# Mutating a minibinder against an Alteribacillus GAF domain

The target is a GAF domain-containing protein from Alteribacillus, possibly just one domain of it. Its site combines one face of a helix with neighbouring strands and loops.

Target sequence: MNKSELLDEMRLEVGRAQDQAMTLDEFYQNVLQTFEHTWSFCDRTFILDYQWEYFNVIGLQEPKIRYDVKDTQAMYCAIHGKTASYSTIHSNFLCTPFYHNALLKGILVLKVNTESYVFQKEDVVFLEEVSRFLGTATLDFV

The starting binder, a helical miniprotein of 64 residues: MTDEEKAFALAVELFDKMLEYSKYLTKAEARNLMSRLILARREVDQEALRQAMRDLEAIVAARQ

All structures and binding outcomes here are predicted by computer modelling, and none is measured.

On the binder's first helix, Phe8, Val12 and Phe15 cover the target helix carrying Met75, Tyr76, Ile79 and His80. On its second, Met34, Leu37 and Ile38 extend the interface toward target Tyr50, Tyr99 and Leu104. Mutations are always in the binder, and each mutant is compared with its parent, the best design so far.

## The second helix and its neighbours

The first mutant combines alanine 30 to lysine, methionine 34 to glutamate and leucine 37 to phenylalanine, and is predicted to be severely damaging. In the parent, Ala30 grazes target Trp52, Met34 lies against Tyr50 and Met75, and Leu37 rests on Ile79. The mutant has no reliable bound structure. Putting a charge on that hydrophobic surface is a plausible cause, but the mutations cannot be separated.

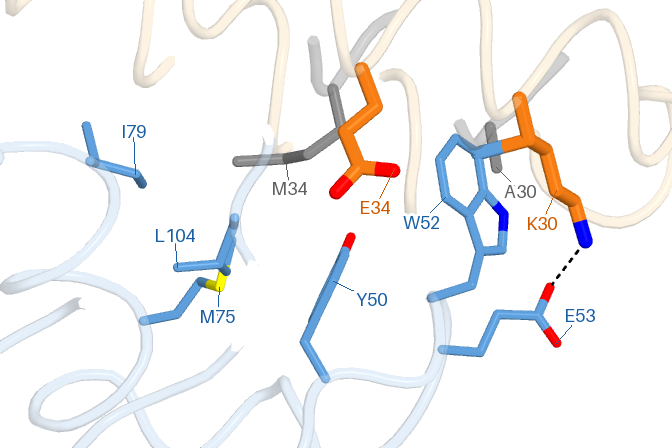
Methionine 34 to glutamate and alanine 30 to lysine, with old side chains gray, new ones orange, and target residues including Tyr50, Trp52 and Met75 blue. Here and below, any dashes link polar atoms that lie close in one sampled model; the text follows the consensus of the predictions, so the two can differ.

Arginine 31 to glutamate with leucine 37 to tyrosine is also expected to hurt badly. Arg31 only brushes target Leu103, so disturbing the contact between Leu37 and target Ile79 seems the likelier problem, though the mutant cannot be placed well enough to check.

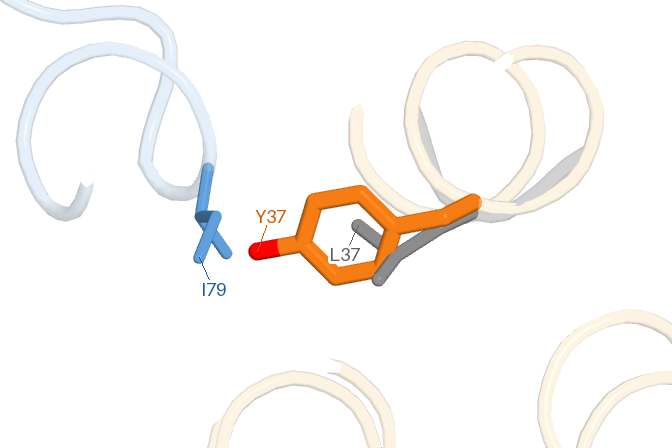
Leucine 37 to tyrosine, overlaid on the parent's pose beside target Ile79.

Predicted binding is improved by lysine 27 to phenylalanine with arginine 41 to glutamine, and this mutant becomes the parent. Phe27 lightly touches target Trp52, where lysine had no lasting contact. Gln41 skims target Ile79 and His80 just as arginine did, while Met34 loses target Tyr50. These small shifts do not explain the gain.

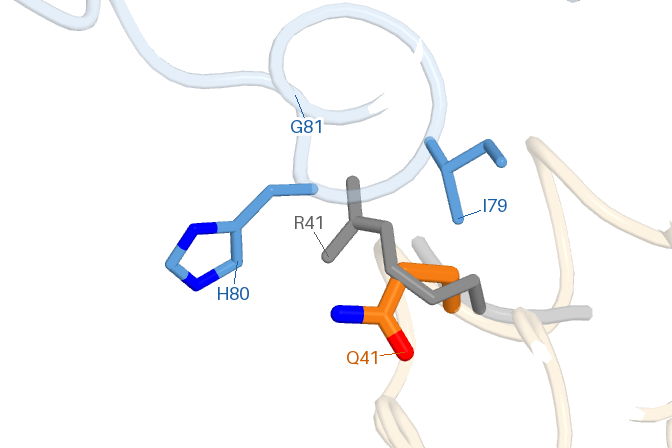
Arginine 41 to glutamine near target Ile79, His80 and Gly81.

Glutamine 41 to tyrosine is predicted to be damaging. The ring sits more fully against target Ile79 and His80, and binder Leu19 gains target Val69, but binder Ile38 loses Leu104. Accommodating the ring may shift the helix at a cost elsewhere.

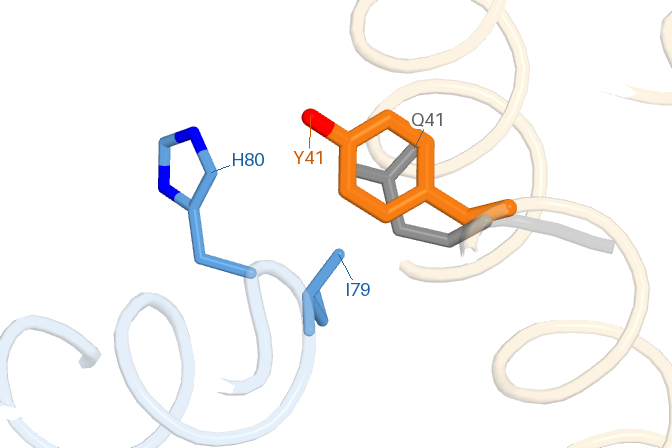
Glutamine 41 to tyrosine beside target Ile79 and His80.

Alanine 30 to glycine is expected to help, and is carried forward. Position 30 gives up most of its contact with target Trp52, and Ile38 slips off target Leu104. In exchange, binder Leu25, Ser22 and Phe15 settle against target Trp52, Glu53 and Tyr76, respectively. The benefit may come from this wider reseating.

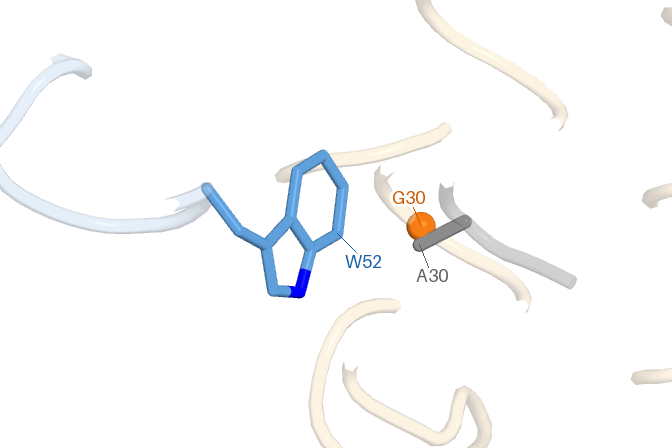
Alanine 30 to glycine next to target Trp52.

## The first helix

Changing phenylalanine 8 to aspartate and leucine 19 to asparagine sharply reduces predicted binding. In the parent, Phe8 covers target Ile79 and His80, while Leu19 meets Trp52 and Lys70. No convincing complex remains, probably because short polar side chains replace that nonpolar packing poorly.

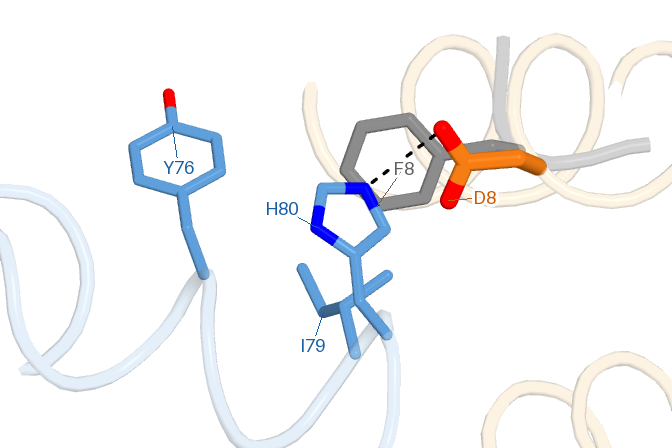
Phenylalanine 8 to aspartate with target Tyr76, Ile79 and His80.

Glutamate 5 to aspartate is predicted to be tolerated, with no real gain, so the parent stays. The charge is conserved, and neither side chain keeps a contact with the target.

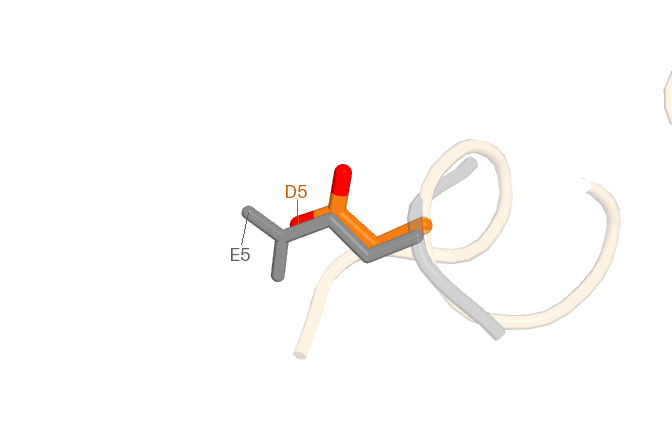
Glutamate 5 to aspartate, with no target residue near enough to draw.

## Facing the target's strands and loops

Leucine 39 to tyrosine is expected to hurt. A glancing contact with target Ala102 becomes real packing, and binder Met34 and Leu37 gain contact with target Ile79. The contacts leave this loss unexplained, a reminder that more packing need not mean a better design.

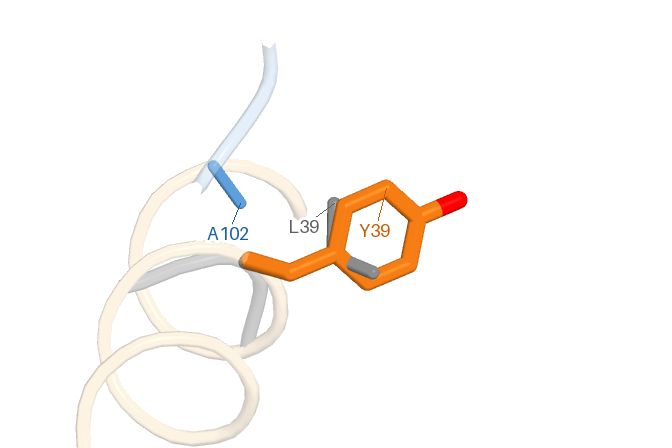
Leucine 39 to tyrosine beside target Ala102.

Together, phenylalanine 27 to lysine, arginine 31 to tyrosine and methionine 53 to arginine are predicted to be advantageous, and all three pass into the parent. Arg31 had rested on target Leu103, close to the like charge of Lys105. Tyr31 instead lies against target Tyr50, Gln51 and Trp52 and hydrogen bonds to the Tyr50 backbone. The restored Lys27 keeps phenylalanine's contact with target Trp52 and hydrogen bonds to Gln51, while binder position 53 stays off the interface. Relieved repulsion and new hydrogen bonds are reasonable explanations, although no single mutation can take the credit.

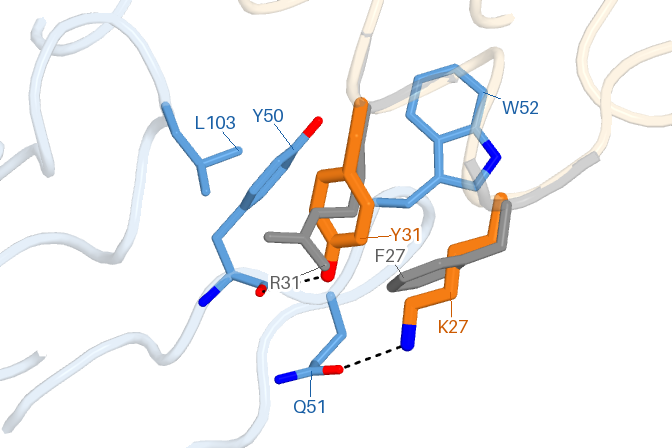
Arginine 31 to tyrosine and phenylalanine 27 to lysine among target Tyr50, Gln51, Trp52 and Leu103.

## Around target Ile79 and His80

With leucine 37 to asparagine, predicted binding is greatly reduced. Leu37 sits on target Ile79, and without it there is no dependable binding mode. Asparagine is roughly similar in shape but polar, which suggests that hydrophobicity matters here.

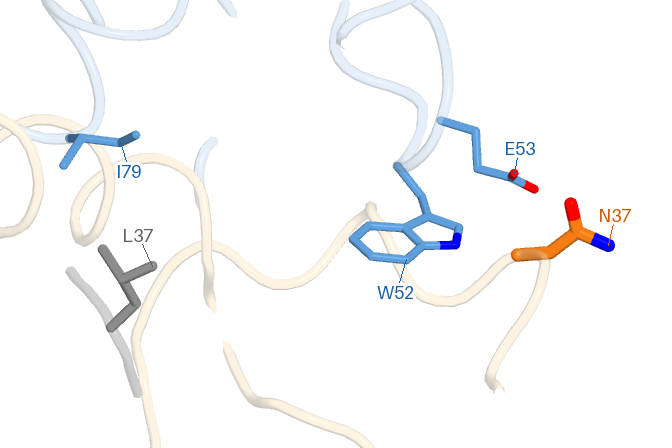
Leucine 37 to asparagine, overlaid on the parent's pose with target Trp52, Glu53 and Ile79.

Glutamine 41 to methionine improves predicted binding and is kept. Where glutamine only skimmed target Ile79 and His80, methionine nestles against His80. Binder Glu4 also gains a hydrogen bond to target His80 and a salt bridge with Lys82. Since tyrosine also packed here but fared worse, a flexible nonpolar chain seems to fit better than a rigid ring.

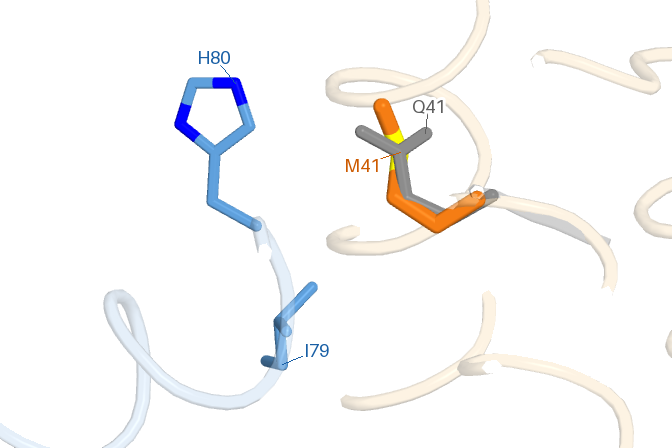
Glutamine 41 to methionine beside target Ile79 and His80.

Pairing phenylalanine 8 to arginine with methionine 41 to phenylalanine is predicted to be highly damaging. The parent's Phe8 spans target Tyr76, Ile79 and His80, and Met41 shares His80. The mutant has no trustworthy placement, and the new charge, the new ring or both could be responsible.

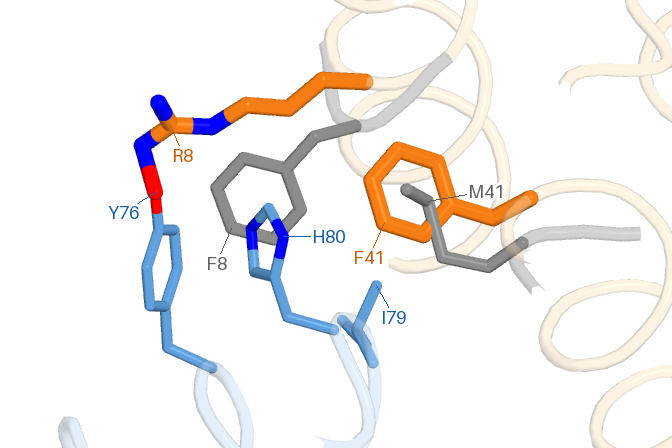
Phenylalanine 8 to arginine and methionine 41 to phenylalanine around target Tyr76, Ile79 and His80.

Alanine 11 to tryptophan is expected to hurt severely. Alanine scarcely reaches target Ile79, yet with tryptophan no credible complex emerges. Presumably there is too little room for an indole, so a light contact should not be read as an empty pocket.

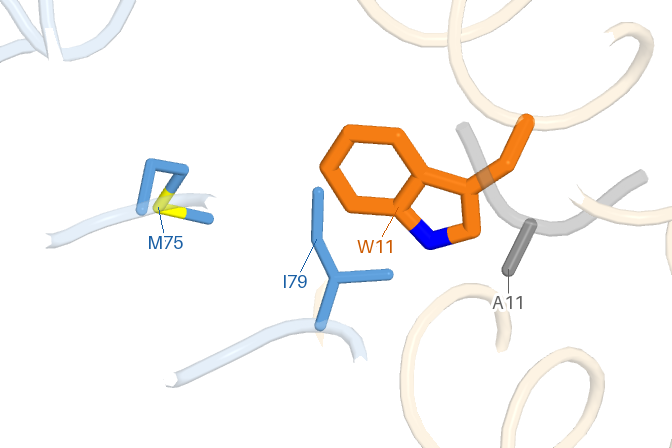
Alanine 11 to tryptophan near target Met75 and Ile79.

Leucine 37 to arginine cuts predicted binding steeply. Replacing the leucine on target Ile79 again leaves the binder without a settled position. As with asparagine, the likely cost is stripping water from a polar group against a nonpolar surface.

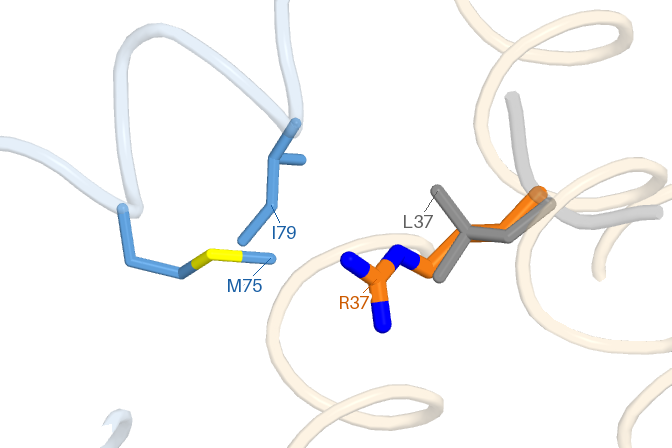
Leucine 37 to arginine near target Met75 and Ile79.

## Around the target's Trp52 loop

Glycine 30 to proline leaves predicted binding essentially unchanged, so glycine stays. Pro30, Phe15 and Ser22 all pack against target Trp52, and Ser22 hydrogen bonds to it. Meanwhile Leu25 leaves that ring, Ser22 stops packing against target Glu53, and Lys27 loses its bond to target Gln51. The trades appear to cancel, so small size alone is not the rule here.

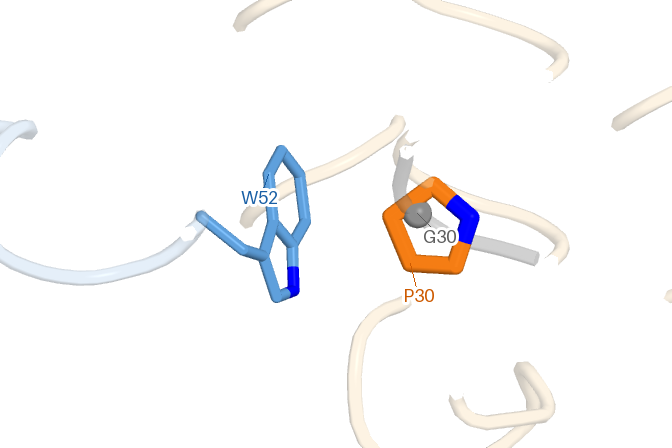
Glycine 30 to proline next to target Trp52.

Phenylalanine 8 to tyrosine plus tyrosine 31 to aspartate is predicted to be damaging. Tyr8 keeps target Ile79 and His80 but loses Tyr76. Asp31 hardly reaches target Tyr50 and Trp52, the backbone hydrogen bond is gone, and binder Ser22 and Lys27 lose their hydrogen bonds too. Most of the losses lie around position 31, but either mutation may contribute.

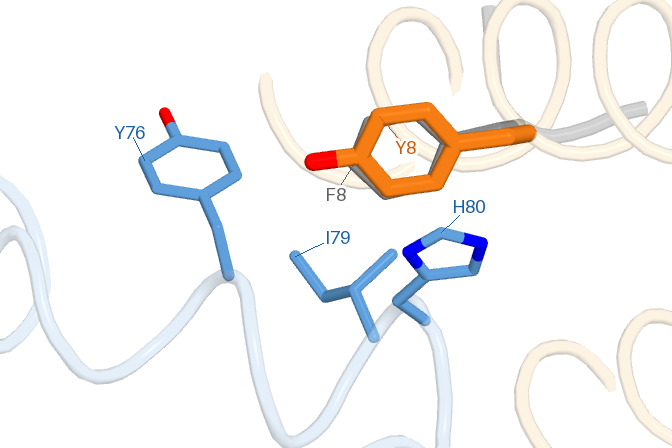
Phenylalanine 8 to tyrosine with target Tyr76, Ile79 and His80.

Predicted binding is reduced by serine 22 to tyrosine. Serine both touches and hydrogen bonds to target Glu53, whereas tyrosine lies against Trp52 and Glu53 without that bond. The extra packing apparently fails to repay the loss.

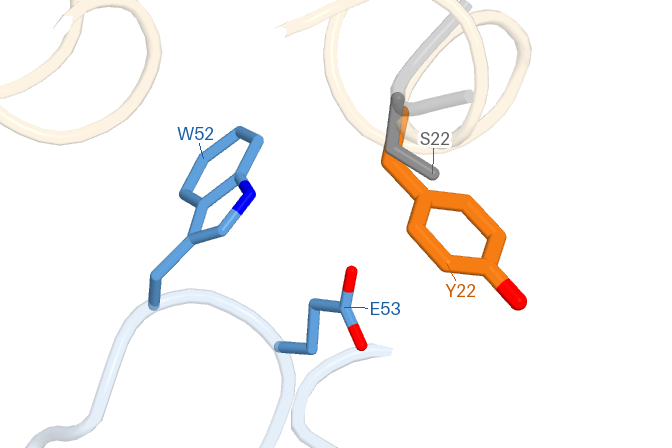
Serine 22 to tyrosine beside target Trp52 and Glu53.

## The whole interface

The best design is the mutant that introduced Met41, with predicted binding greatly improved over the start. Its net mutations are alanine 30 to glycine, arginine 31 to tyrosine, arginine 41 to methionine and methionine 53 to arginine.

Its sequence: MTDEEKAFALAVELFDKMLEYSKYLTKAEGYNLMSRLILAMREVDQEALRQARRDLEAIVAARQ

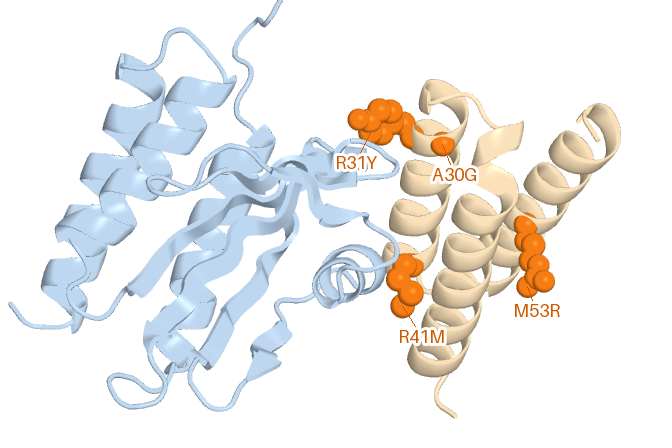
The final complex, with the target pale blue, the binder pale orange and side chains that differ from the start as orange spheres.

The predictions favor a hydrophobic cover over target Ile79 and His80. The clearest evidence is for leucine at binder position 37 and flexible methionine at 41, while support for phenylalanine at 8 comes from combined mutations. Binder Val12, Phe15, Leu19, Met34 and Ile38 complete the nonpolar face, though none is tested alone.

Along target Tyr50 to Glu53, they favor side chains that both pack and hydrogen bond: binder Ser22, and Lys27 and Tyr31 as a pair. Glycine or proline serves at 30. They argue against polar or charged residues at 37 and probably 8, a bulky side chain at 11, and tyrosine at 22, 39 or 41, even where it adds contact.